The target is a YlxR domain-containing protein from Chloroflexota. The site addressed by the nanobody consists mainly of a helix near the target's C-terminus and a neighbouring stretch of strand and loop.

Target sequence: MPSAKPRRRPHLPQRTCVGCRQVLAKRSLTRVVRGPEGVRVDPSGKAPGRGAYVHDQGSCWEAALRGPLARALRTELSSEVRVALAAHAASLRAEAHG

Starting nanobody sequence: EVQLVESGGGVVQPGGSLRLSCAASGFAISTNNMYWYRQAAGIERELIASIFKDGKTVYADSVKGRFTISRDNSENTMYLQMNSLRAEDTGLYYCVKIPPTGGPILGWDVVWGQGTLVTVSS

Modelled complex:
Amino acid sequence: MPSAKPRRRPHLPQRTCVGCRQVLAKRSLTRVVRGPEGVRVDPSGKAPGRGAYVHDQGSCWEAALRGPLARALRTELSSEVRVALAAHAASLRAEAHG
Amino acid sequence: EVQLVESGGGVVQPGGSLRLSCAASGFAISTNNMYWYRQAAGIERELIASIFKDGKTVYADSVKGRFTISRDNSENTMYLQMNSLRAEDTGLYYCVKIPPTGGPILGWDVVWGQGTLVTVSS
Repeated sequence: MPSAKPRRRPHLPQRTCVGCRQVLAKRSLTRVVRGPEGVRVDPSGKAPGRGAYVHDQGSCWEAALRGPLARALRTELSSEVRVALAAHAASLRAEAHG
Repeated sequence: EVQLVESGGGVVQPGGSLRLSCAASGFAISTNNMYWYRQAAGIERELIASIFKDGKTVYADSVKGRFTISRDNSENTMYLQMNSLRAEDTGLYYCVKIPPTGGPILGWDVVWGQGTLVTVSS
């Protein structure tokens, strides 16, 4: 690259939280993935399929569930998936207050 | 067989109170996170109250200060005390057992009750 434009090259991958829209280090976010068997949380960050990232805060999960998560995964979320993720958001709120 | 049976719904005037019960069988509520959801007509189910295995509770802002979730582990029954009821609280109320998000597919092994109807009418 004989004249590289100055641009920050992150040493770590970054992703956008679909809930709050902040760009953060990938390892500080939770990945949700759409695989052939359905939608799941991906703790490894490496599961194959279309993924989306959420800041592990109750407010970010709540915001993501209002539409951005489904849009990022390009799939409708079943009511059972939405129920499970709302419960996850509630557990994060409990941890923040306890 | 795992079952949840809600009861205690009915018609009440604004400002009134109701107490809902959720009788559980086939598992112990003391070892599970338990939840109340409600559904108004034409609207998606809303999580309104949670009680975790450790006894911590969380409420939706729409009900905080008016609703109280509790359980009686010896009766294997969960409760929702609803005070200062408003017209917007009208809907079907469900108790729910939800496994942690670490399962193989989100939403697997969610157990719903049949729902109990709460109508708040002026």

All structures and outcomes here are computed rather than measured, with each effect judged by comparing predicted interfaces. Numbering is sequential along each chain, not by an antibody scheme, and residues belong to the nanobody unless marked as the target's.

In the starting model, CDR1, CDR2 and several framework residues lie along the helix. CDR3 also reaches the strand, where Leu106 forms a backbone-to-backbone hydrogen bond with target Val39. Each round applies one or more swaps to the current lead, the best design up to that point.

Round 1 introduces Val110Ile, and predicted affinity is higher than for the starting design. Valine at this CDR3 position only grazes target Val83, whereas isoleucine rests against it, although Ile98 gives up its own contact there. The extra methylene probably improves the fit to the helix. This variant becomes the current lead.

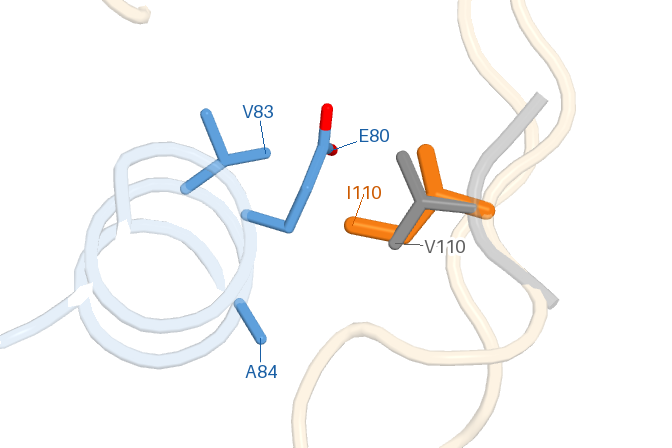
Val110Ile beside target Glu80, Val83 and Ala84, with the old side chain in gray, the new one in orange and target residues in blue. In every panel, a dashed line is a polar contact in that particular model; a bond that most other predictions lack is treated as absent in the text.

Round 2 combines Ile105Leu, Gly107Leu and Ile110Val, and scores far below the current lead. In the lead, Ile105 contacts target Glu37 and Gly38, Gly107 skims the helix, and Ile110 meets target Val83. The variant cannot be placed reliably on the target, so no contacts are available to explain the loss.

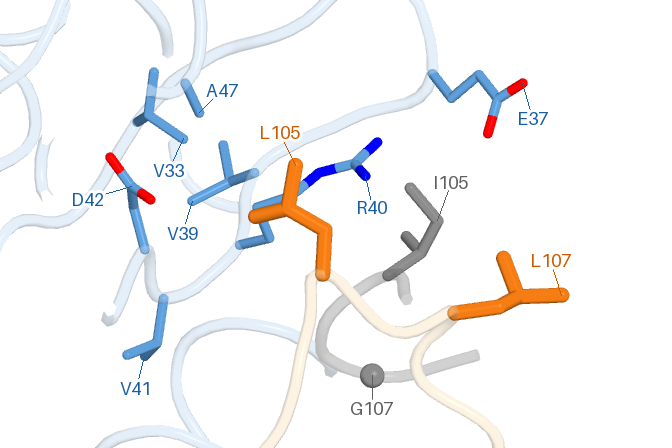
Ile105Leu and Gly107Leu, laid onto the earlier design's pose, near target Glu37, Val39, Arg40 and Val41.

In round 3, Leu106Ile with Asp109Asn brings a predicted gain. Ile106 keeps the backbone bond and the packing against target Val39, Arg40, Val41, Val81 and Leu85, dropping only target Ala84. Position 109 has no lasting contact before or after. A β-branched residue may suit the strand pairing, but the contacts do not show which swap matters. Both are carried forward.

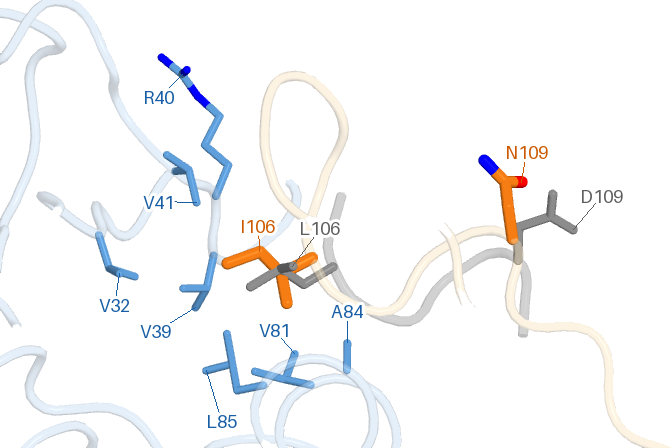
Leu106Ile and Asp109Asn, with target Val32, Val39, Val41, Val81 and Leu85.

Round 4, with Asn32Tyr, Met34Leu and Ile110Val, is predicted to be very damaging. Neither CDR1 position engages the target in either form, and Val110 scarcely reaches target Glu80, against which Ile110 now sits in the lead. The nanobody shifts, and Val58 leaves target Ala90 and Arg93. Any effect of the CDR1 swaps is presumably indirect.

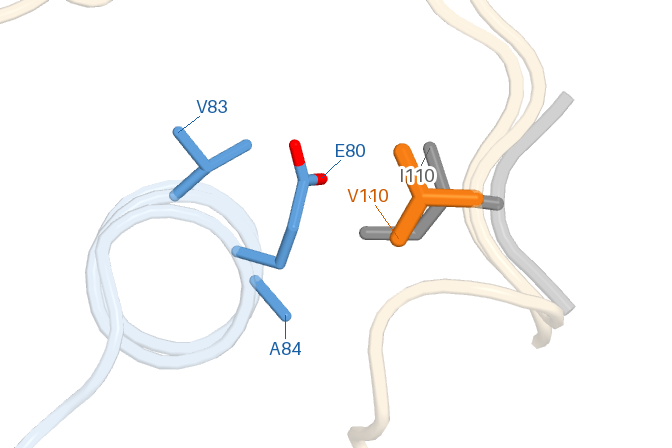
Ile110Val next to target Glu80, Val83 and Ala84.

With Ile98Leu, Gly102Phe and Ile106Leu in round 5, predicted affinity is lower. Phe102 adds contacts with target Val41 and Pro43, and Leu106 retains those of isoleucine. Leu98, however, only brushes target Val83, Ala84 and Ala87, which Ile98 covers. Looser packing on the helix may outweigh the added contacts.

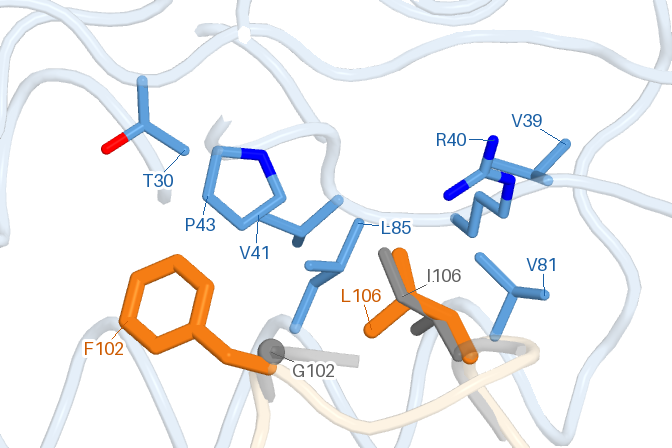
Ile106Leu and Gly102Phe among target Val39, Val41, Pro43, Val81 and Leu85.

Round 6 makes Lys56Tyr, Ile105Thr and Ile110Tyr, for a large predicted loss. The original side chains lie against target Ala94, the region around target Gly38, and target Glu80, respectively. Separate parts of the interface thus change at once, and with no dependable model of the complex the cause remains open.

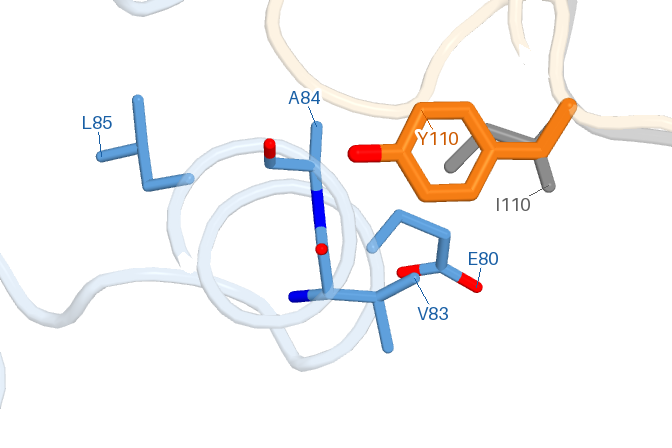
Ile110Tyr, laid onto the earlier design's pose, with target Glu80, Val83, Ala84 and Leu85.

Lys56Gln and Ile106Met, in round 7, score far below the current lead. Gln56 still touches target Ala94. Met106 loses both the backbone bond to target Val39 and the surrounding hydrophobic contacts, meeting only target Glu37. This suggests that a long, unbranched side chain fits poorly between strand and helix, although the swap is not tested alone.

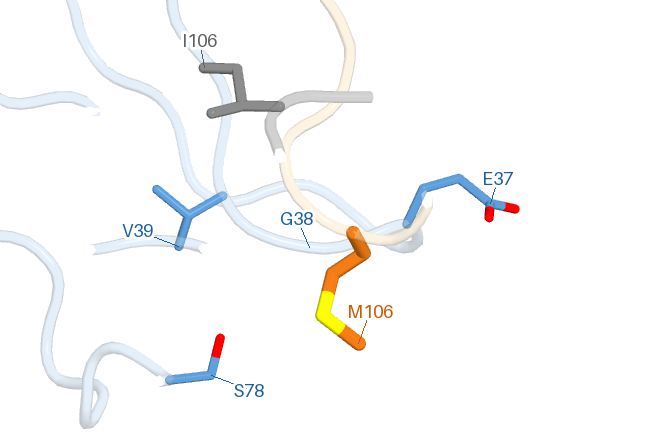
Ile106Met, with the old binder laid onto the new pose, near target Glu37, Gly38, Val39 and Ser78.

Round 8 brings together Phe52Val, Thr101Trp and Ile105Tyr, and the set is predicted to be advantageous. Thr101 reaches only target His88, while Trp101 trades the hydrogen bond there for broad packing on target Val41, Trp61, Leu85 and His88. Tyr105 keeps the contacts of isoleucine and adds target Gly35 and Val39. The smaller Val52 lets go of target Ala90 but stays on target Ser91 and Ala94.

Elsewhere, Asn33 and Tyr35 gain hydrogen bonds to target Ser91, and Ile106 reaches target Val32. The aromatic rings plausibly cover surface that the smaller residues leave exposed, though this round cannot divide the credit. All three swaps enter the current lead.

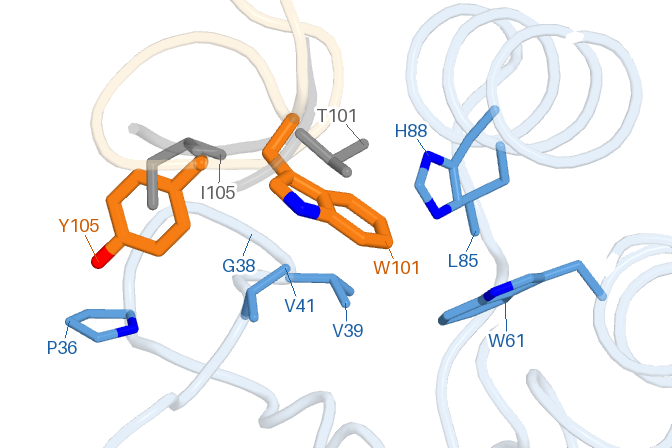
Ile105Tyr and Thr101Trp, with target Gly38, Val39, Val41, Trp61, Leu85 and His88.

In round 9, Val58Thr with Tyr105Leu gives much lower predicted affinity. Thr58 keeps target Ala94 but loses target Arg93. Leu105 moves off the loop toward target Arg40, Asp42 and Ala47, and Trp108 replaces Ile106 in bonding to the backbone of target Val39. CDR3 appears to slip along the strand.

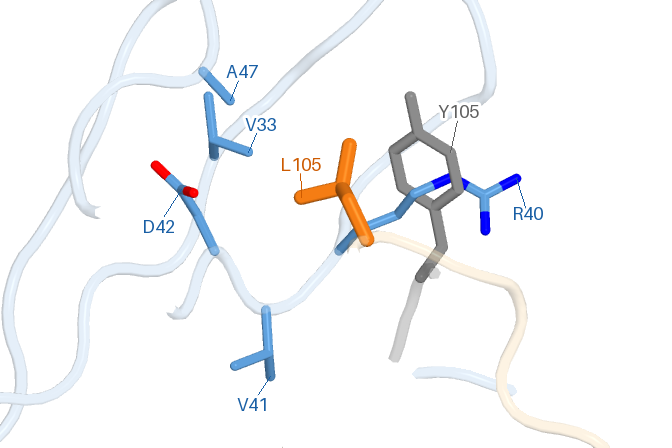
Tyr105Leu, with the old binder laid onto the new pose, near target Arg40, Asp42 and Ala47.

Round 10 tests Ser50Asp, Tyr105Phe and Gly107Asn, which together are predicted to be very harmful. Asp50 forms hydrogen bonds to target Ser91 that serine does not, but Phe105 and Asn107 hold no stable contact, and Ile106 loses target Val32. The new polar bonds on the helix do not seem to offset a loosened CDR3.

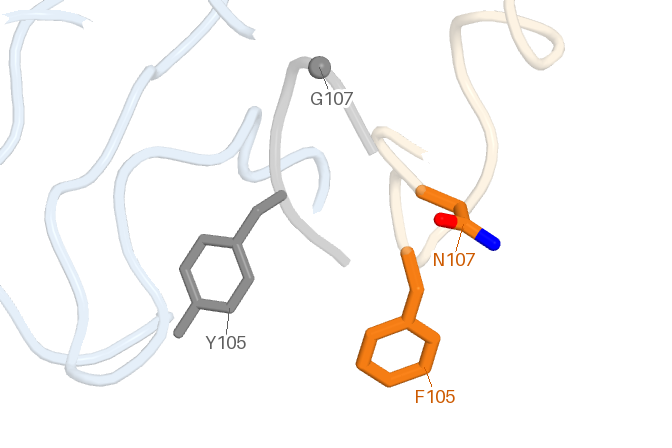
Tyr105Phe and Gly107Asn, with the old binder laid onto the new pose and no target residue close enough to draw.

Ile106Glu alone, in round 11, causes a large predicted loss. Glutamate retains neither the packing of isoleucine nor its backbone bond, and Trp101 and Tyr105 also shed contacts. The pocket is lined mainly by the target's valines and a leucine, so burying a carboxylate there is probably too costly, even with target Arg40 nearby.

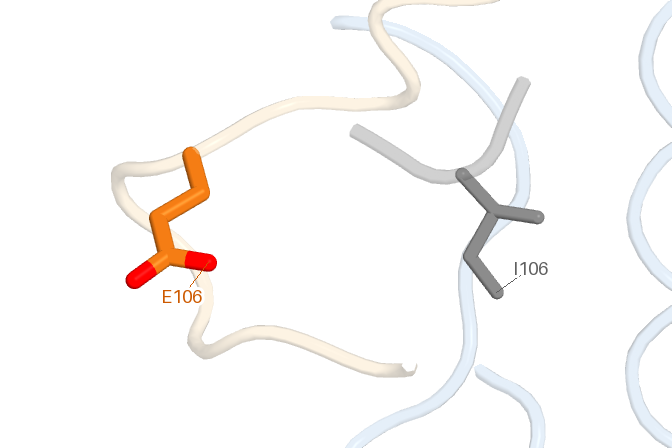
Ile106Glu, with the old binder laid onto the new pose and no target residue near enough to show.

Round 12 combines Val58Thr, Trp101Ser and Tyr105Leu, and falls far below the current lead. Ser101 just reaches target His88 and vacates the patch that tryptophan covers. Leu105 holds only target Arg40, and Thr58 only target Ala94. The nanobody moves and Ile106 loses its backbone bond, consistent with the rings helping to seat CDR3.

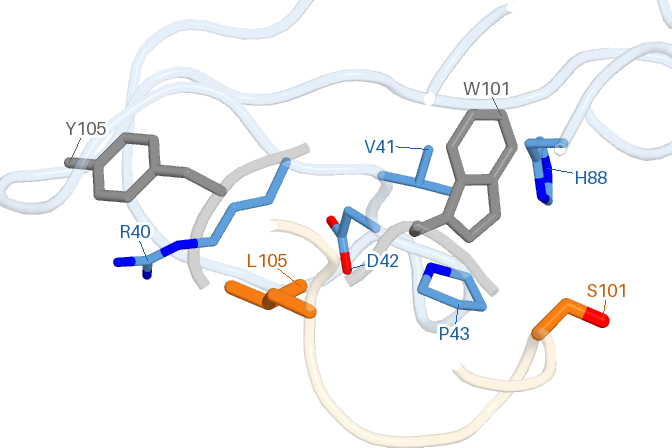
Tyr105Leu and Trp101Ser, with the old binder laid onto the new pose, near target Arg40, Val41 and His88.

For Tyr35Met, Ile98Thr and Tyr105Phe in round 13, predicted affinity is much lower. Met35 stays on target Ala87 but lacks the hydrogen bond to target Ser91, and Thr98 loses target Ala84. Phe105 makes only glancing contact with the loop and strand. The tyrosine hydroxyl may therefore matter at 105, although no hydrogen bond to the target is seen for it and the other swaps confound the comparison.

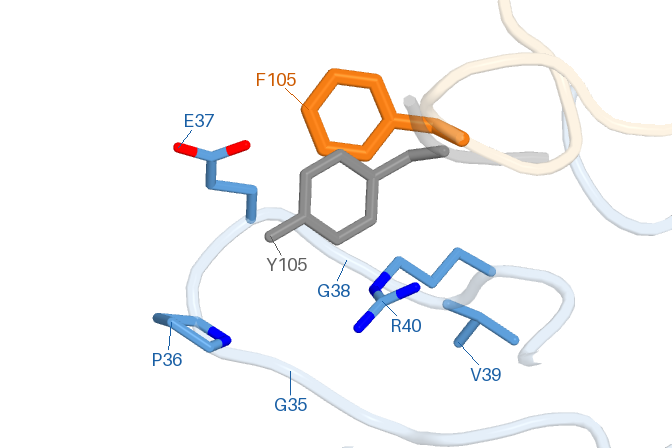
Tyr105Phe beside the target segment from Gly35 to Arg40.

Round 14 makes the single swap Ile106Tyr, which is predicted to be highly damaging. Tyr106 finds no stable contact in place of those made by isoleucine, and Tyr105 comes away from target Gly35 and Glu37. The ring is probably too bulky for a pocket that accepts isoleucine or leucine.

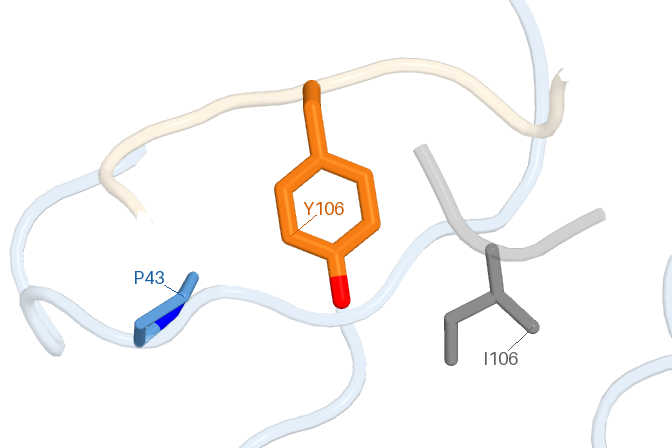
Ile106Tyr, with the old binder laid onto the new pose, near target Pro43.

In round 15, Tyr105Leu on its own scores far below the current lead. Of the tyrosine's contacts, leucine keeps only target Arg40, and the adjacent Ile106 loses target Val32, Arg40 and Leu85. Tyr105 thus appears both to cover the loop and to hold its neighbour in place. This swap could be enough to account for rounds 9 and 12.

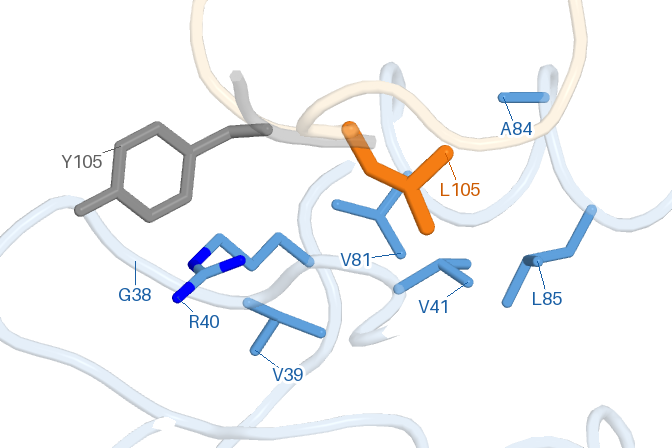
Tyr105Leu with target Gly38, Val39, Arg40, Val41 and Leu85.

Round 16 pairs Tyr35Met with Tyr105Lys, and the predicted loss is large. Met35 remains on target Ala87, but neither it nor Asn33 bonds to target Ser91. Lys105 hardly engages the surface that tyrosine covers and forms no salt bridge with target Glu37, suggesting that an opposite charge is no substitute for the ring.

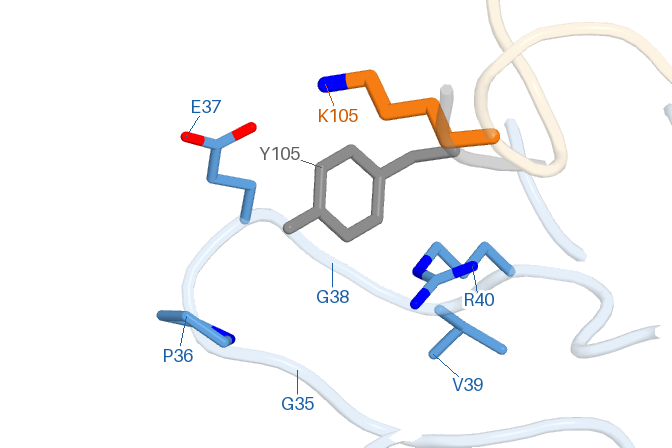
Tyr105Lys alongside target residues Gly35 to Arg40.

Tyr105Asn and Gly107Lys, in round 17, are predicted to be strongly harmful. Asn105 retains only a slight touch on target Arg40, and Lys107 loses the light contact that glycine has with the helix. As in round 9, Trp108 takes over the bond to target Val39 from Ile106. Glycine may let CDR3 pass close to the helix, but its role is not isolated.

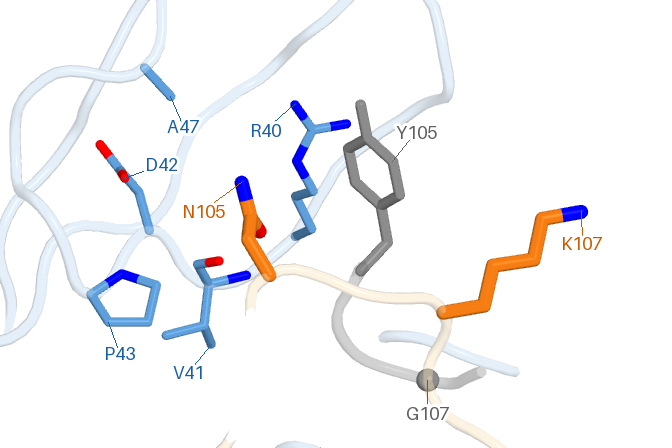
Tyr105Asn and Gly107Lys, with the old binder laid onto the new pose, near target Arg40, Val41, Asp42 and Pro43.

Round 18 restores two starting residues through Tyr105Ile and Ile110Val, and predicted affinity is much lower. Val110 still lies against target Glu80, whereas Ile105 contacts only target Arg40 and Ile106 loses target Val32. The contacts point to position 105 as the likelier cause.

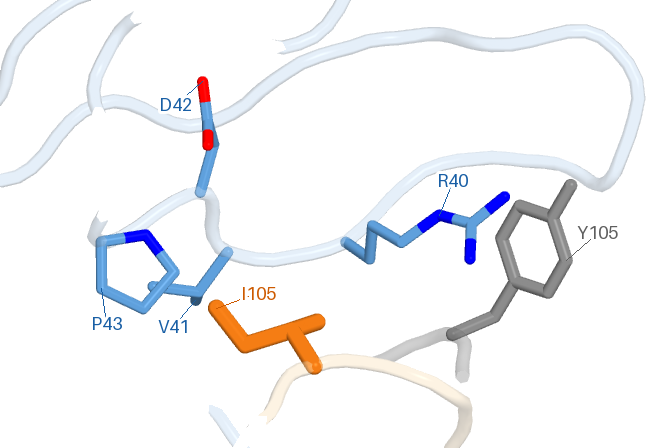
Tyr105Ile, with the old binder laid onto the new pose, near target residues Arg40 to Pro43.

In round 19, Asn33Tyr with Tyr105Asn scores below the current lead. Tyr33 rests on target Ser91 instead of bonding to it and gains a hydrogen bond to target Glu95, while Trp101 adds one to target His88. Asn105 keeps none of the tyrosine's contacts. The new bonds may soften the loss, which is milder than in the other variants that replace Tyr105.

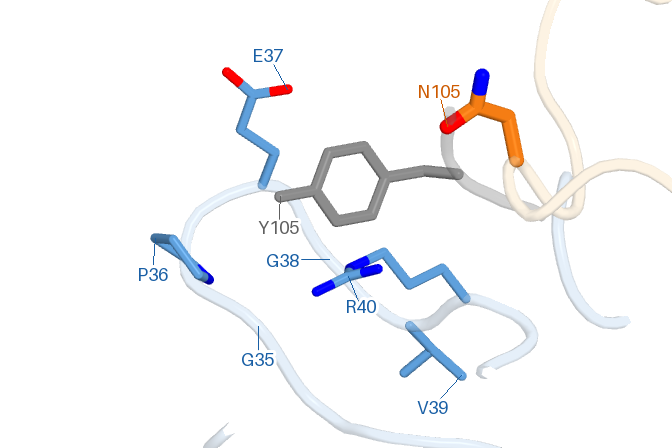
Tyr105Asn with the target stretch from Gly35 to Arg40.

The best design overall is the lead from round 8, whose predicted affinity is far higher than that of the start and whose interface is modelled with confidence. It carries Phe52Val, Thr101Trp, Ile105Tyr, Leu106Ile, Asp109Asn and Val110Ile.

Final nanobody sequence: EVQLVESGGGVVQPGGSLRLSCAASGFAISTNNMYWYRQAAGIERELIASIVKDGKTVYADSVKGRFTISRDNSENTMYLQMNSLRAEDTGLYYCVKIPPWGGPYIGWNIVWGQGTLVTVSS

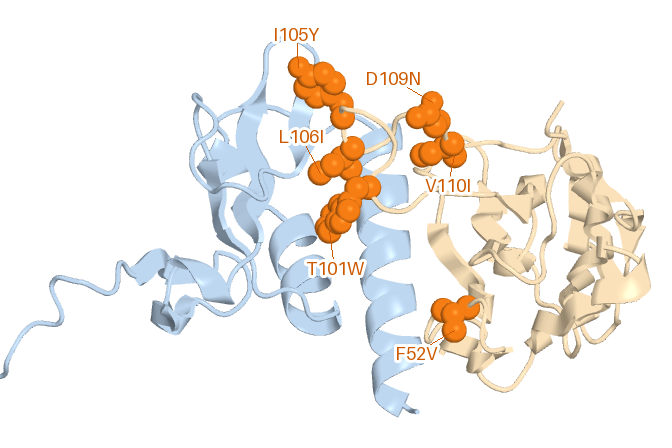
The whole final complex, with the target in pale blue, the nanobody in pale orange and side chains that differ from the start as orange spheres.

The predictions favor a binder whose CDR3 pairs with the target's strand at Val39 and fills the hydrophobic space between strand and helix. That calls for a branched aliphatic residue at 106, isoleucine in the best design, with tyrosine at 105 lying across target Gly35 to Arg40. Single swaps support both positions. Combined swaps also favor tryptophan at 101, against target Val41, Trp61, Leu85 and His88, along with isoleucines at 98 and 110 on the helix and glycine at 107. Outside CDR3, the best model has Asn33 and Tyr35 bonded to target Ser91, Tyr37 bonded to the backbone of target Val83, valines at 52 and 58 on target Ala94, and salt bridges from Glu44 and Arg45 to target Arg82 and Glu80, respectively.

The predictions disfavor glutamate, tyrosine and probably methionine at 106, as well as every variant tried that replaces Tyr105. Extra hydrogen bonds along the helix are not predicted to make up for a weaker hold on the strand and loop.